Q: What are the two sequences?

A: The target is a bacterial biotin carboxyl carrier protein of acetyl-CoA carboxylase: MDINTVKQLAELMDAHGLTRIEVCEGDHRVCLSKQTTTIHSQPPAAGVAPGQAAVPAAAGHPEGAAPVATQDKPGEVLTAPLVGMVYLSPEPGAKPFVAEGQRVKQGDTLCIIEAMKVMNEFTAPRNGVVAEICTENGQLAEFGQPLFRLL

The starting design is a 66-residue minibinder: SRRLLILMYLLYMFNLRQNIRVLRRLERMRRAGEDTPGARAMIRRTKEYIRFWRREIRIIERELAQ

Structure prediction before any mutation:
Amino acid sequence: MDINTVKQLAELMDAHGLTRIEVCEGDHRVCLSKQTTTIHSQPPAAGVAPGQAAVPAAAGHPEGAAPVATQDKPGEVLTAPLVGMVYLSPEPGAKPFVAEGQRVKQGDTLCIIEAMKVMNEFTAPRNGVVAEICTENGQLAEFGQPLFRLL
Amino acid sequence: SRRLLILMYLLYMFNLRQNIRVLRRLERMRRAGEDTPGARAMIRRTKEYIRFWRREIRIIERELAQ
């Protein structure tokens, strides 16, 4: 892999908020995880093609079952971008980062997801109102698990 | 390889930046009146993660300097 390619990859990672890259080189394997909460409703997938499952769109990752049948509930369901412990507040009983019915702006912290020695802010992808908090403080979230519904 | 070290450096820098962002958020909340034992514990844990990634980055920087 050329140094110029690595510079382009680094710029791509920073510019697009790439969340996961896996690079295999001989017997070495490096898994890069950015764990970015989306700034937009279009979460960037890792656009780099390392030969592993960390990043591939090629494996048909949209399970195709994607439409969580929203039972006529309005709004956008925001899902967990990674596996980790969800913190809706700094501690049990403290004021949460957001409450149901609260108006939020794009970039406002909704919760923190802690994984692999990284504290990840999960932020609002746009302005809106938090219609529902779908998880509980201290719960382990799976990839794709509903966390919030935003109007 | 040198390419792999550069990729690891960029990843570890990204991890460090994420923890710093969260630390700043938590400290703002603490200063605004959310100064509780749990908030202090989360701040302390975030600082521990920052120190961890800084150490890992220094290791990579030494390898790249060779």

Q: Where does the binder sit?

A: Its two helices meet the target's stretch from Glu114 to Glu121, while the loop between them lies by the target's Pro90, Glu91 and Lys95. All structures and binding effects here are computed predictions, not laboratory measurements.

Q: In the first trial, do the binder replacements Asn15 to Asp, Asn19 to Lys and Pro37 to Leu leave binding unchanged?

A: No, predicted binding drops sharply, with no reliable pose. In the first helix, Asn15 rests on the target's Val118, and Asn19 hydrogen-bonds to the backbone of target Lys117 and Met119. A long lysine may not fit there, though the loop replacement could also contribute.

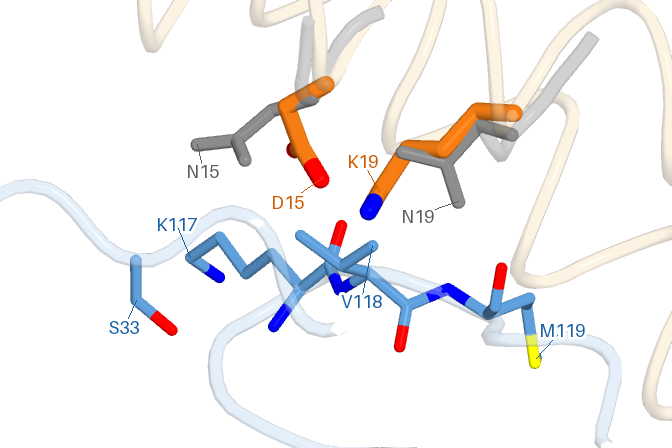
Asn19 to Lys and Asn15 to Asp near target Lys117, Val118 and Met119, with old side chains gray, new ones orange and target residues blue. The close-ups each come from a single predicted structure, whose polar contacts are dashed; the text goes by what most predictions agree on, which may be fewer bonds.

Q: Is the effect of Phe14 to Gln, Gly38 to Thr and Trp53 to Asn on affinity positive, negative or null?

A: Strongly negative in the prediction, and the binder cannot be placed reliably. Phe14 has no lasting contact, but Gly38's backbone bonds to target Glu91, and Trp53, in the second helix, covers target Lys117 and Val118. Asparagine probably cannot replace that broad ring, and threonine may strain the loop.

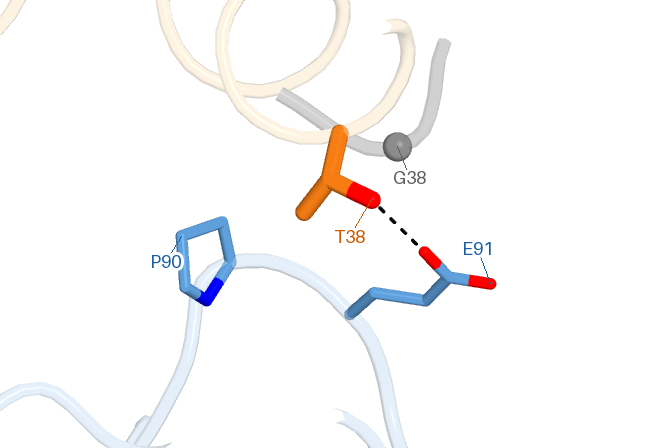
Gly38 to Thr beside target Pro90 and Glu91.

Q: Is binding better after Tyr49 to Glu, Phe52 to Tyr and Trp53 to Val, or not?

A: Not. It's predicted to be far worse, with no dependable pose. All three original rings lie against target Lys117, and Tyr49 also hydrogen-bonds to target Glu114. Two rings disappear, and the new glutamate would face a like charge.

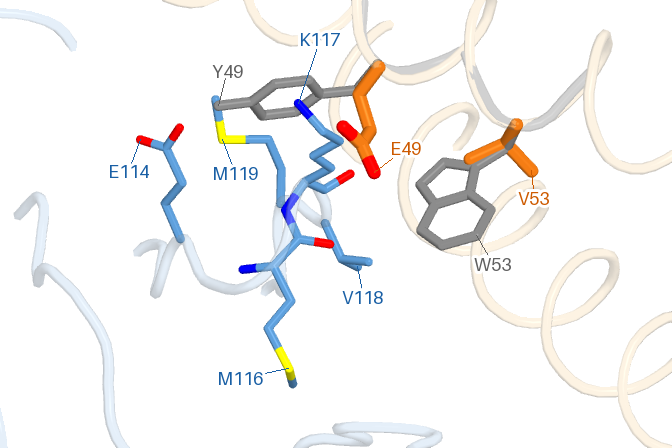
Tyr49 to Glu and Trp53 to Val near target Glu114, Lys117 and Val118.

Q: Do Leu4 to Val, Thr46 to Leu and Phe52 to Leu leave binding unchanged?

A: Yes, roughly unchanged in the prediction, so the starting sequence remains the working design. Position 4 stays marginal, while the new leucines keep their predecessors' partners, target Met119 and Lys117 respectively. The pose moves and some neighboring packing is lost, but binder Met42 now reaches target Met119.

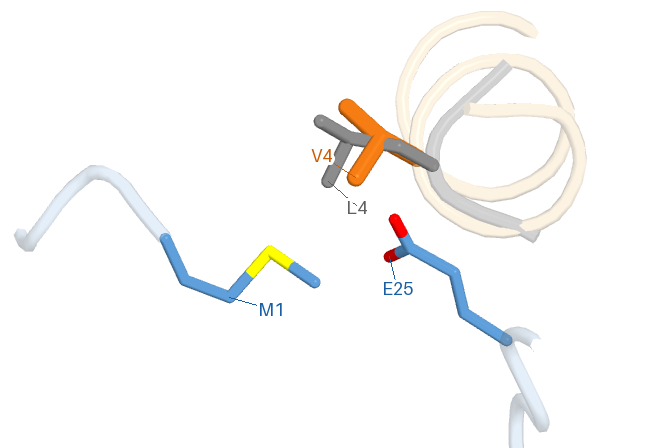
Leu4 to Val near target Met1 and Glu25.

Q: Is the effect of Leu7 to Arg, Val22 to Ala and Glu34 to Leu positive, negative or null?

A: About null, as computed. Position 7 has little contact to lose, Ala22 still touches target Met119, and position 34 trades target Lys95 for Pro90. The binder shifts and picks up contacts near the target's N-terminus, without net benefit.

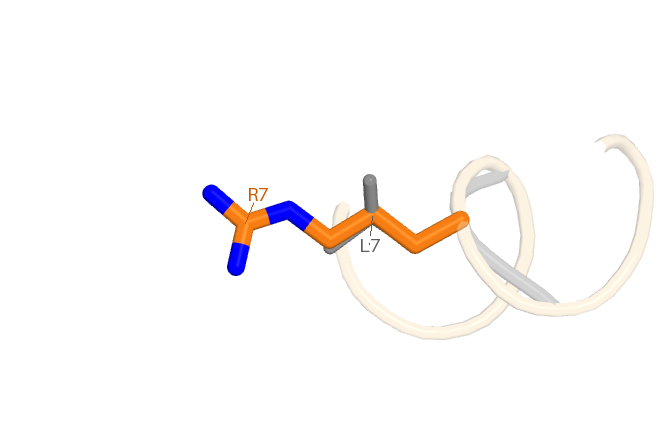
Leu7 to Arg, with no target residue near enough to draw.

Q: Is binding better after Arg3 to Ile, Tyr49 to Leu and Phe52 to Asn, or not?

A: Not. It's modelled as much worse, with no trustworthy placement. Arg3 has no regular partner, so suspicion falls on the rings. Leucine cannot hydrogen-bond to target Glu114, and asparagine offers little nonpolar surface to target Lys117.

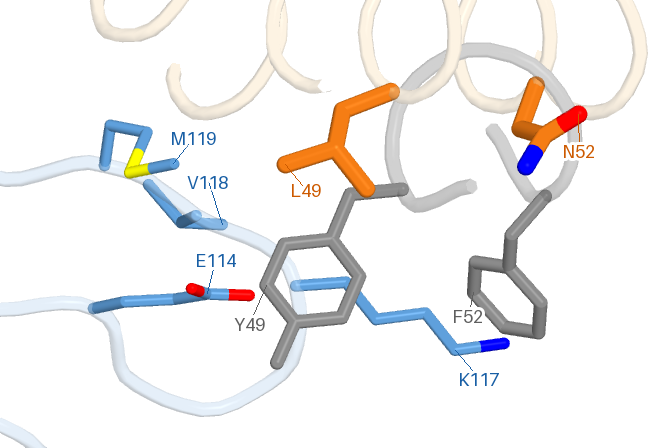
Tyr49 to Leu and Phe52 to Asn near target Glu114 and Lys117.

Q: Do Leu4 to Tyr, Leu10 to Asn and Tyr49 to Thr leave binding unchanged?

A: No, computed binding falls steeply and the pose becomes uncertain. Both leucines only graze the target, whereas Tyr49 spans its Glu114, Lys117 and Met119. Threonine is probably too short for that job.

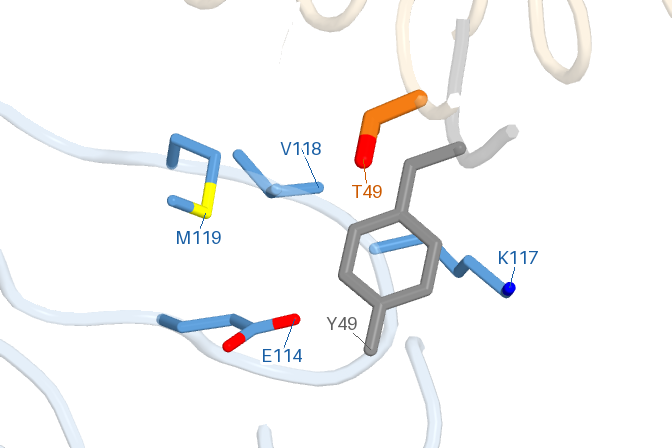
Tyr49 to Thr near target Glu114, Lys117 and Met119.

Q: Is the effect of Gln18 to Lys, Glu34 to Asp and Pro37 to Gly positive, negative or null?

A: Positive in the prediction, and this becomes the working design. Lys18 keeps glutamine's packing on target Val118 and adds a hydrogen bond to target Asn120. Asp34 lets go of target Lys95, and Gly37 only brushes target Glu91. The new bond may help, but the pose also moves, and no replacement is isolated.

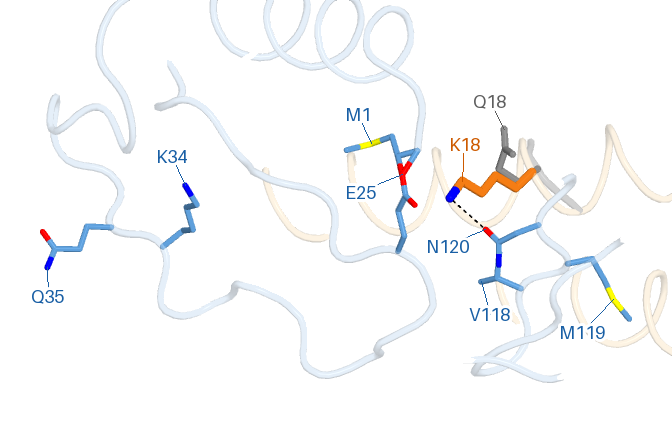
Gln18 to Lys beside target Val118 and Asn120.

Q: Is binding better after Asn19 to Leu, Arg25 to Gly and Arg45 to Val, or not?

A: Not. It's expected to be far worse, with no convincing pose. Leucine's side chain cannot make Asn19's bonds to the target backbone. Arg25 and Arg45 form salt bridges with target Glu121 and Glu114 respectively, and both charges are removed.

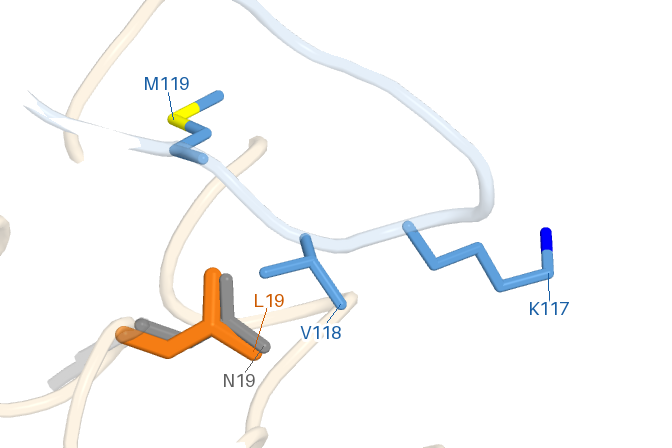
Asn19 to Leu near target Lys117, Val118 and Met119.

Q: Do Phe14 to Ala, Tyr49 to His and Phe52 to Leu leave binding unchanged?

A: Yes, about unchanged as modelled, so the working design stands. Phe14 is peripheral, and Leu52 still meets target Lys117. In a shifted pose, His49 keeps the bond to target Glu114 and the packing on target Lys117 and Met119, suggesting that another polar ring can serve.

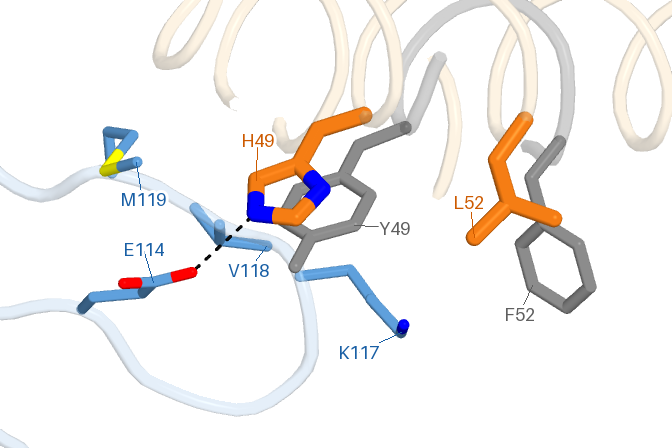
Tyr49 to His and Phe52 to Leu near target Glu114, Lys117 and Met119.

Q: Is the effect of Arg3 to Ala, Phe14 to Asn and Asp35 to Ser positive, negative or null?

A: Positive, as computed, making this the working design. Ala3 and Ser35 come just within reach of target Glu25 and Glu91 respectively, Asn14 has no lasting partner, and the shifted binder lays Leu7 against target Leu9. Removing an acid near target Glu91 might help, but these light contacts do not really explain the gain.

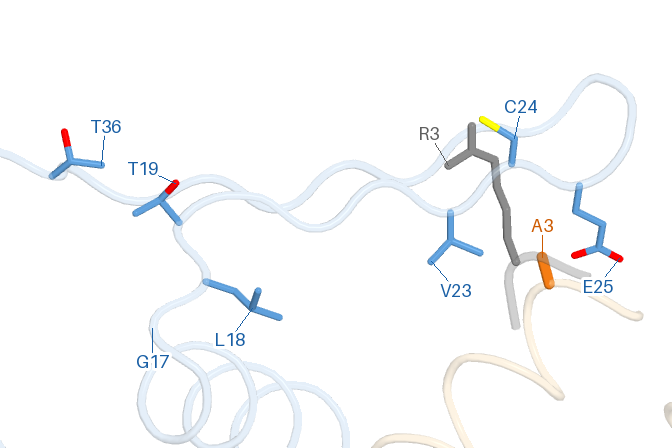
Arg3 to Ala near target Val23 and Glu25.

Q: Is binding better after Leu26 to Phe, Gly38 to Glu and Phe52 to Ala, or not?

A: Not. It's predicted to be much worse. Phe26 remains marginal, and Ala52 loses target Lys117. Glu38 presses on target Glu91 and Pro92, which glycine only skims, so charge repulsion may add to the lost packing.

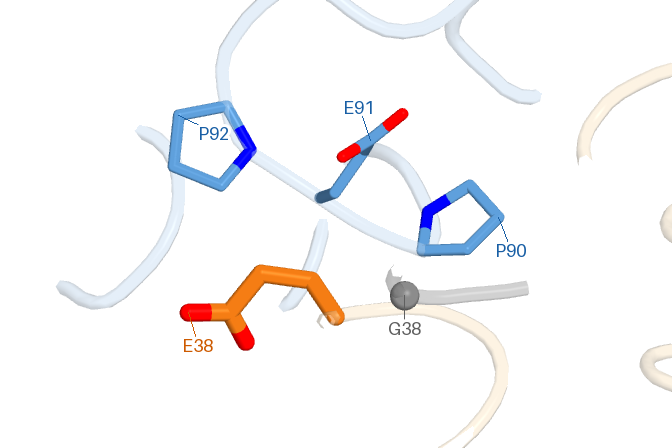
Gly38 to Glu beside target Pro90, Glu91 and Pro92.

Q: Do Asn14 to Glu, Leu26 to Phe and Tyr49 to Pro leave binding unchanged?

A: No, modelled binding goes far down. Position 14 stays free, and Phe26 gains packing on target Phe97. Pro49 keeps target Lys117 but loses Glu114 and Met119, and proline probably distorts the second helix too.

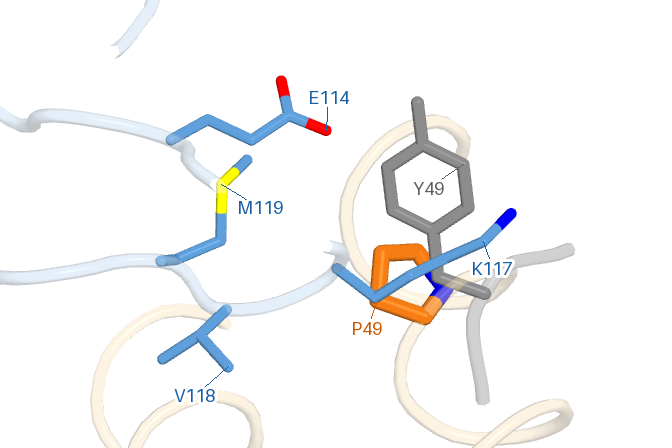
Tyr49 to Pro near target Glu114, Lys117 and Met119.

Q: Is the effect of Arg21 to Tyr, Ala39 to Pro and Phe52 to Leu positive, negative or null?

A: Negative, by prediction. Tyr21 gives up most of arginine's contact with target Glu121. In the loop, proline lacks a backbone NH, and Ala39's hydrogen bond to target Glu91 disappears. Leu52 keeps target Lys117 and is tolerated in earlier trials, so the other two are likelier causes.

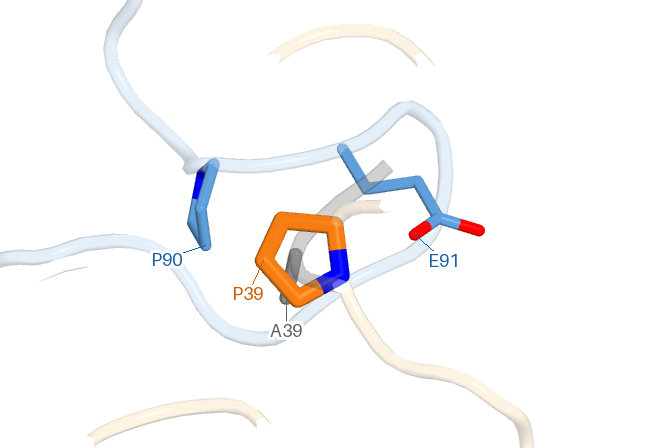
Ala39 to Pro beside target Pro90 and Glu91.

Q: Is binding better after Asn19 to Asp, Thr36 to Pro and Ala41 to Lys, or not?

A: Better, yes, in the prediction, and this becomes the working design. Asp19 keeps the bond to target Met119's backbone but loses the one to Lys117. Pro36 exchanges a backbone bond to target Glu91 for packing on target Gly93 and Ala94, and binder Asp34 gains a backbone bond with target Lys95. Position 41 stays out of contact. A better-seated loop is plausible, though the three share the credit.

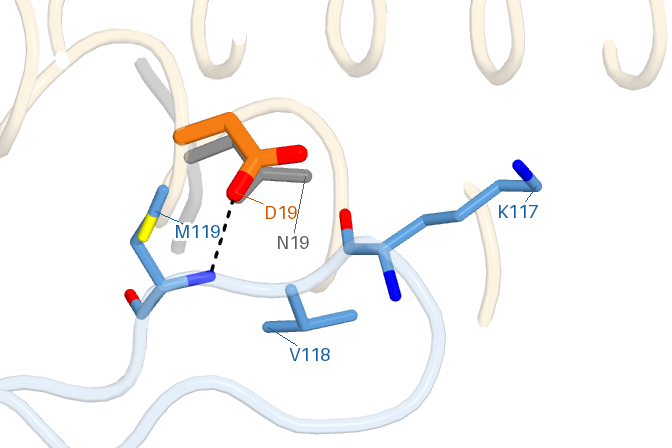
Asn19 to Asp near target Lys117, Val118 and Met119.

Q: Do Ile6 to Arg, Leu11 to Glu and Tyr49 to Gln leave binding unchanged?

A: No, predicted binding declines sharply. The first two put charges where nonpolar side chains meet target Val6 and Leu32, and both contacts vanish. Gln49 still bonds to target Glu114 but no longer covers Met119, so keeping that bond does not rescue this combination.

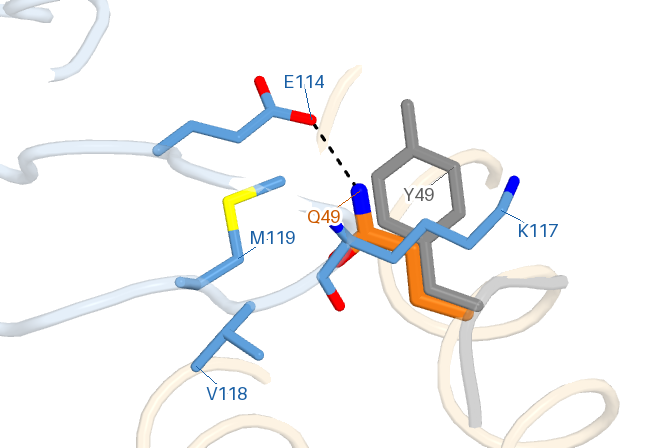
Tyr49 to Gln near target Glu114, Lys117 and Met119.

Q: Is the effect of Leu7 to Tyr, Lys18 to Pro and Met29 to Leu positive, negative or null?

A: Strongly negative, as modelled. Tyr7 leaves target Val30 for Leu9, Val23 and a hydrogen bond to Glu25. However, Pro18 loses the bond to target Asn120, Leu29 loses target Pro90, and binder Arg21's salt bridge with target Glu121 breaks as the pose moves. A proline kink in the first helix could be responsible.

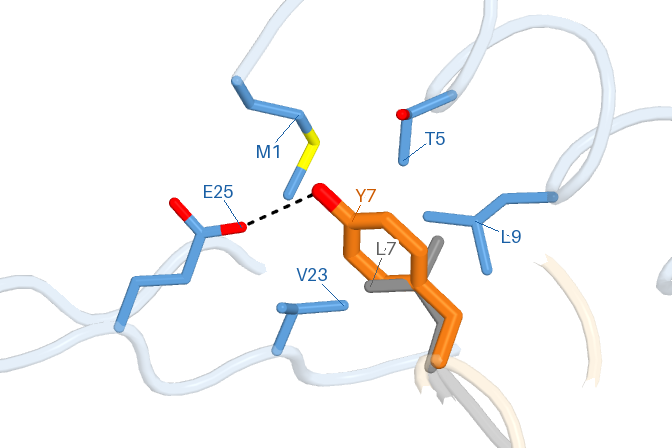
Leu7 to Tyr near target Leu9, Val23 and Glu25.

Q: Is binding better after Asp34 to Gly, Gly37 to Ile and Thr46 to Glu, or not?

A: Not. It's computed to be far worse, and no pose is reliable. Asp34 and Gly37 make backbone bonds to target Lys95 and Glu91 respectively, which may depend on the loop's shape. Glu46 would also put a charge against the target's nonpolar Met119, where threonine and leucine both fit.

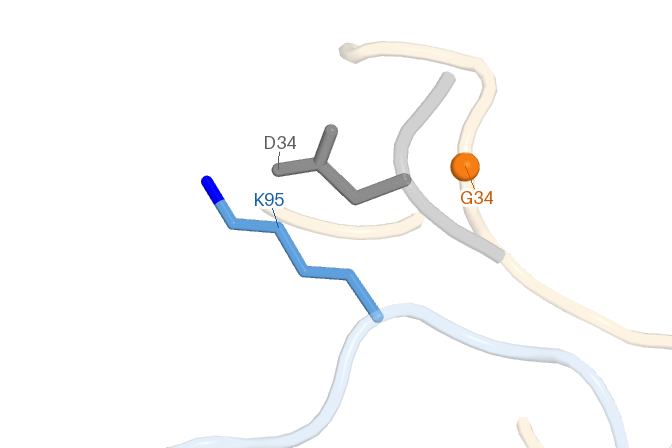
Asp34 to Gly beside target Lys95.

Q: Do Asp34 to Glu, Met42 to Phe and Arg45 to Asp leave binding unchanged?

A: No, expected binding goes down a long way. Glu34 loosens the hold on target Lys95, while Phe42 keeps target Tyr87 and Pro90 and adds Ile112. Asp45 loses the salt bridge with target Glu114, and this charge reversal is the likeliest cause.

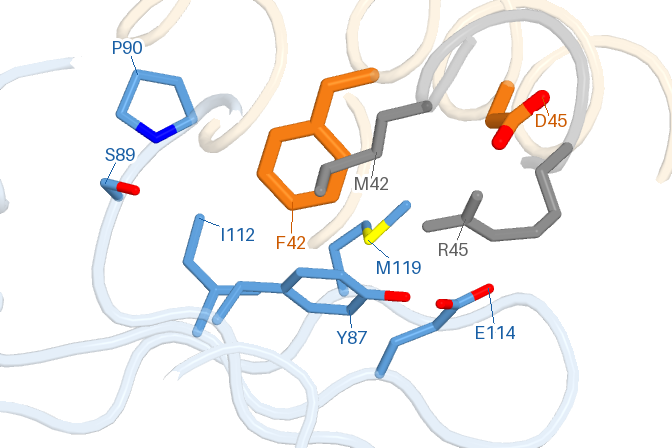
Met42 to Phe and Arg45 to Asp near target Tyr87, Pro90, Ile112 and Glu114.

Q: Which design comes out best overall?

A: The one carrying Arg3 to Ala, Phe14 to Asn, Gln18 to Lys, Asn19 to Asp, Glu34 to Asp, Asp35 to Ser, Thr36 to Pro, Pro37 to Gly and Ala41 to Lys. It is predicted to bind far better than the start, with a confidently modelled interface.

Its sequence is: SRALLILMYLLYMNNLRKDIRVLRRLERMRRAGDSPGGARKMIRRTKEYIRFWRREIRIIERELAQ

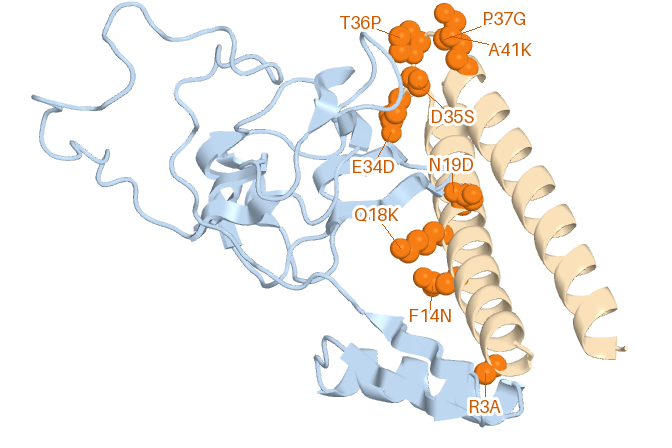
The final complex, with the target pale blue, the binder pale orange and side chains that differ from the start as orange spheres.

Q: What does this target want from a binder?

A: With the caution that replacements come in groups, the predictions favor covering target Lys117, Val118 and Met119 with a hydrogen-bonding ring at binder position 49 (Tyr or His), Phe or Leu at 52, Trp at 53 and an uncharged residue at 46. They favor Asp or Asn at binder position 19 for the target backbone, Lys18 for target Asn120, and arginines at 21, 25 and 45 for target Glu121 and Glu114.

The favored binder loop has Pro36 followed by small residues at 37 to 39, whose backbone bonds to target Glu91. Nonpolar side chains at binder positions 29 and 42 cover target Pro90, and those at 6 and 11 meet target Val6 and Leu32.

The predictions argue against acids facing the target's glutamates, charges on those nonpolar patches, bulk at binder positions 37 and 38, and proline at 39 or within the helices.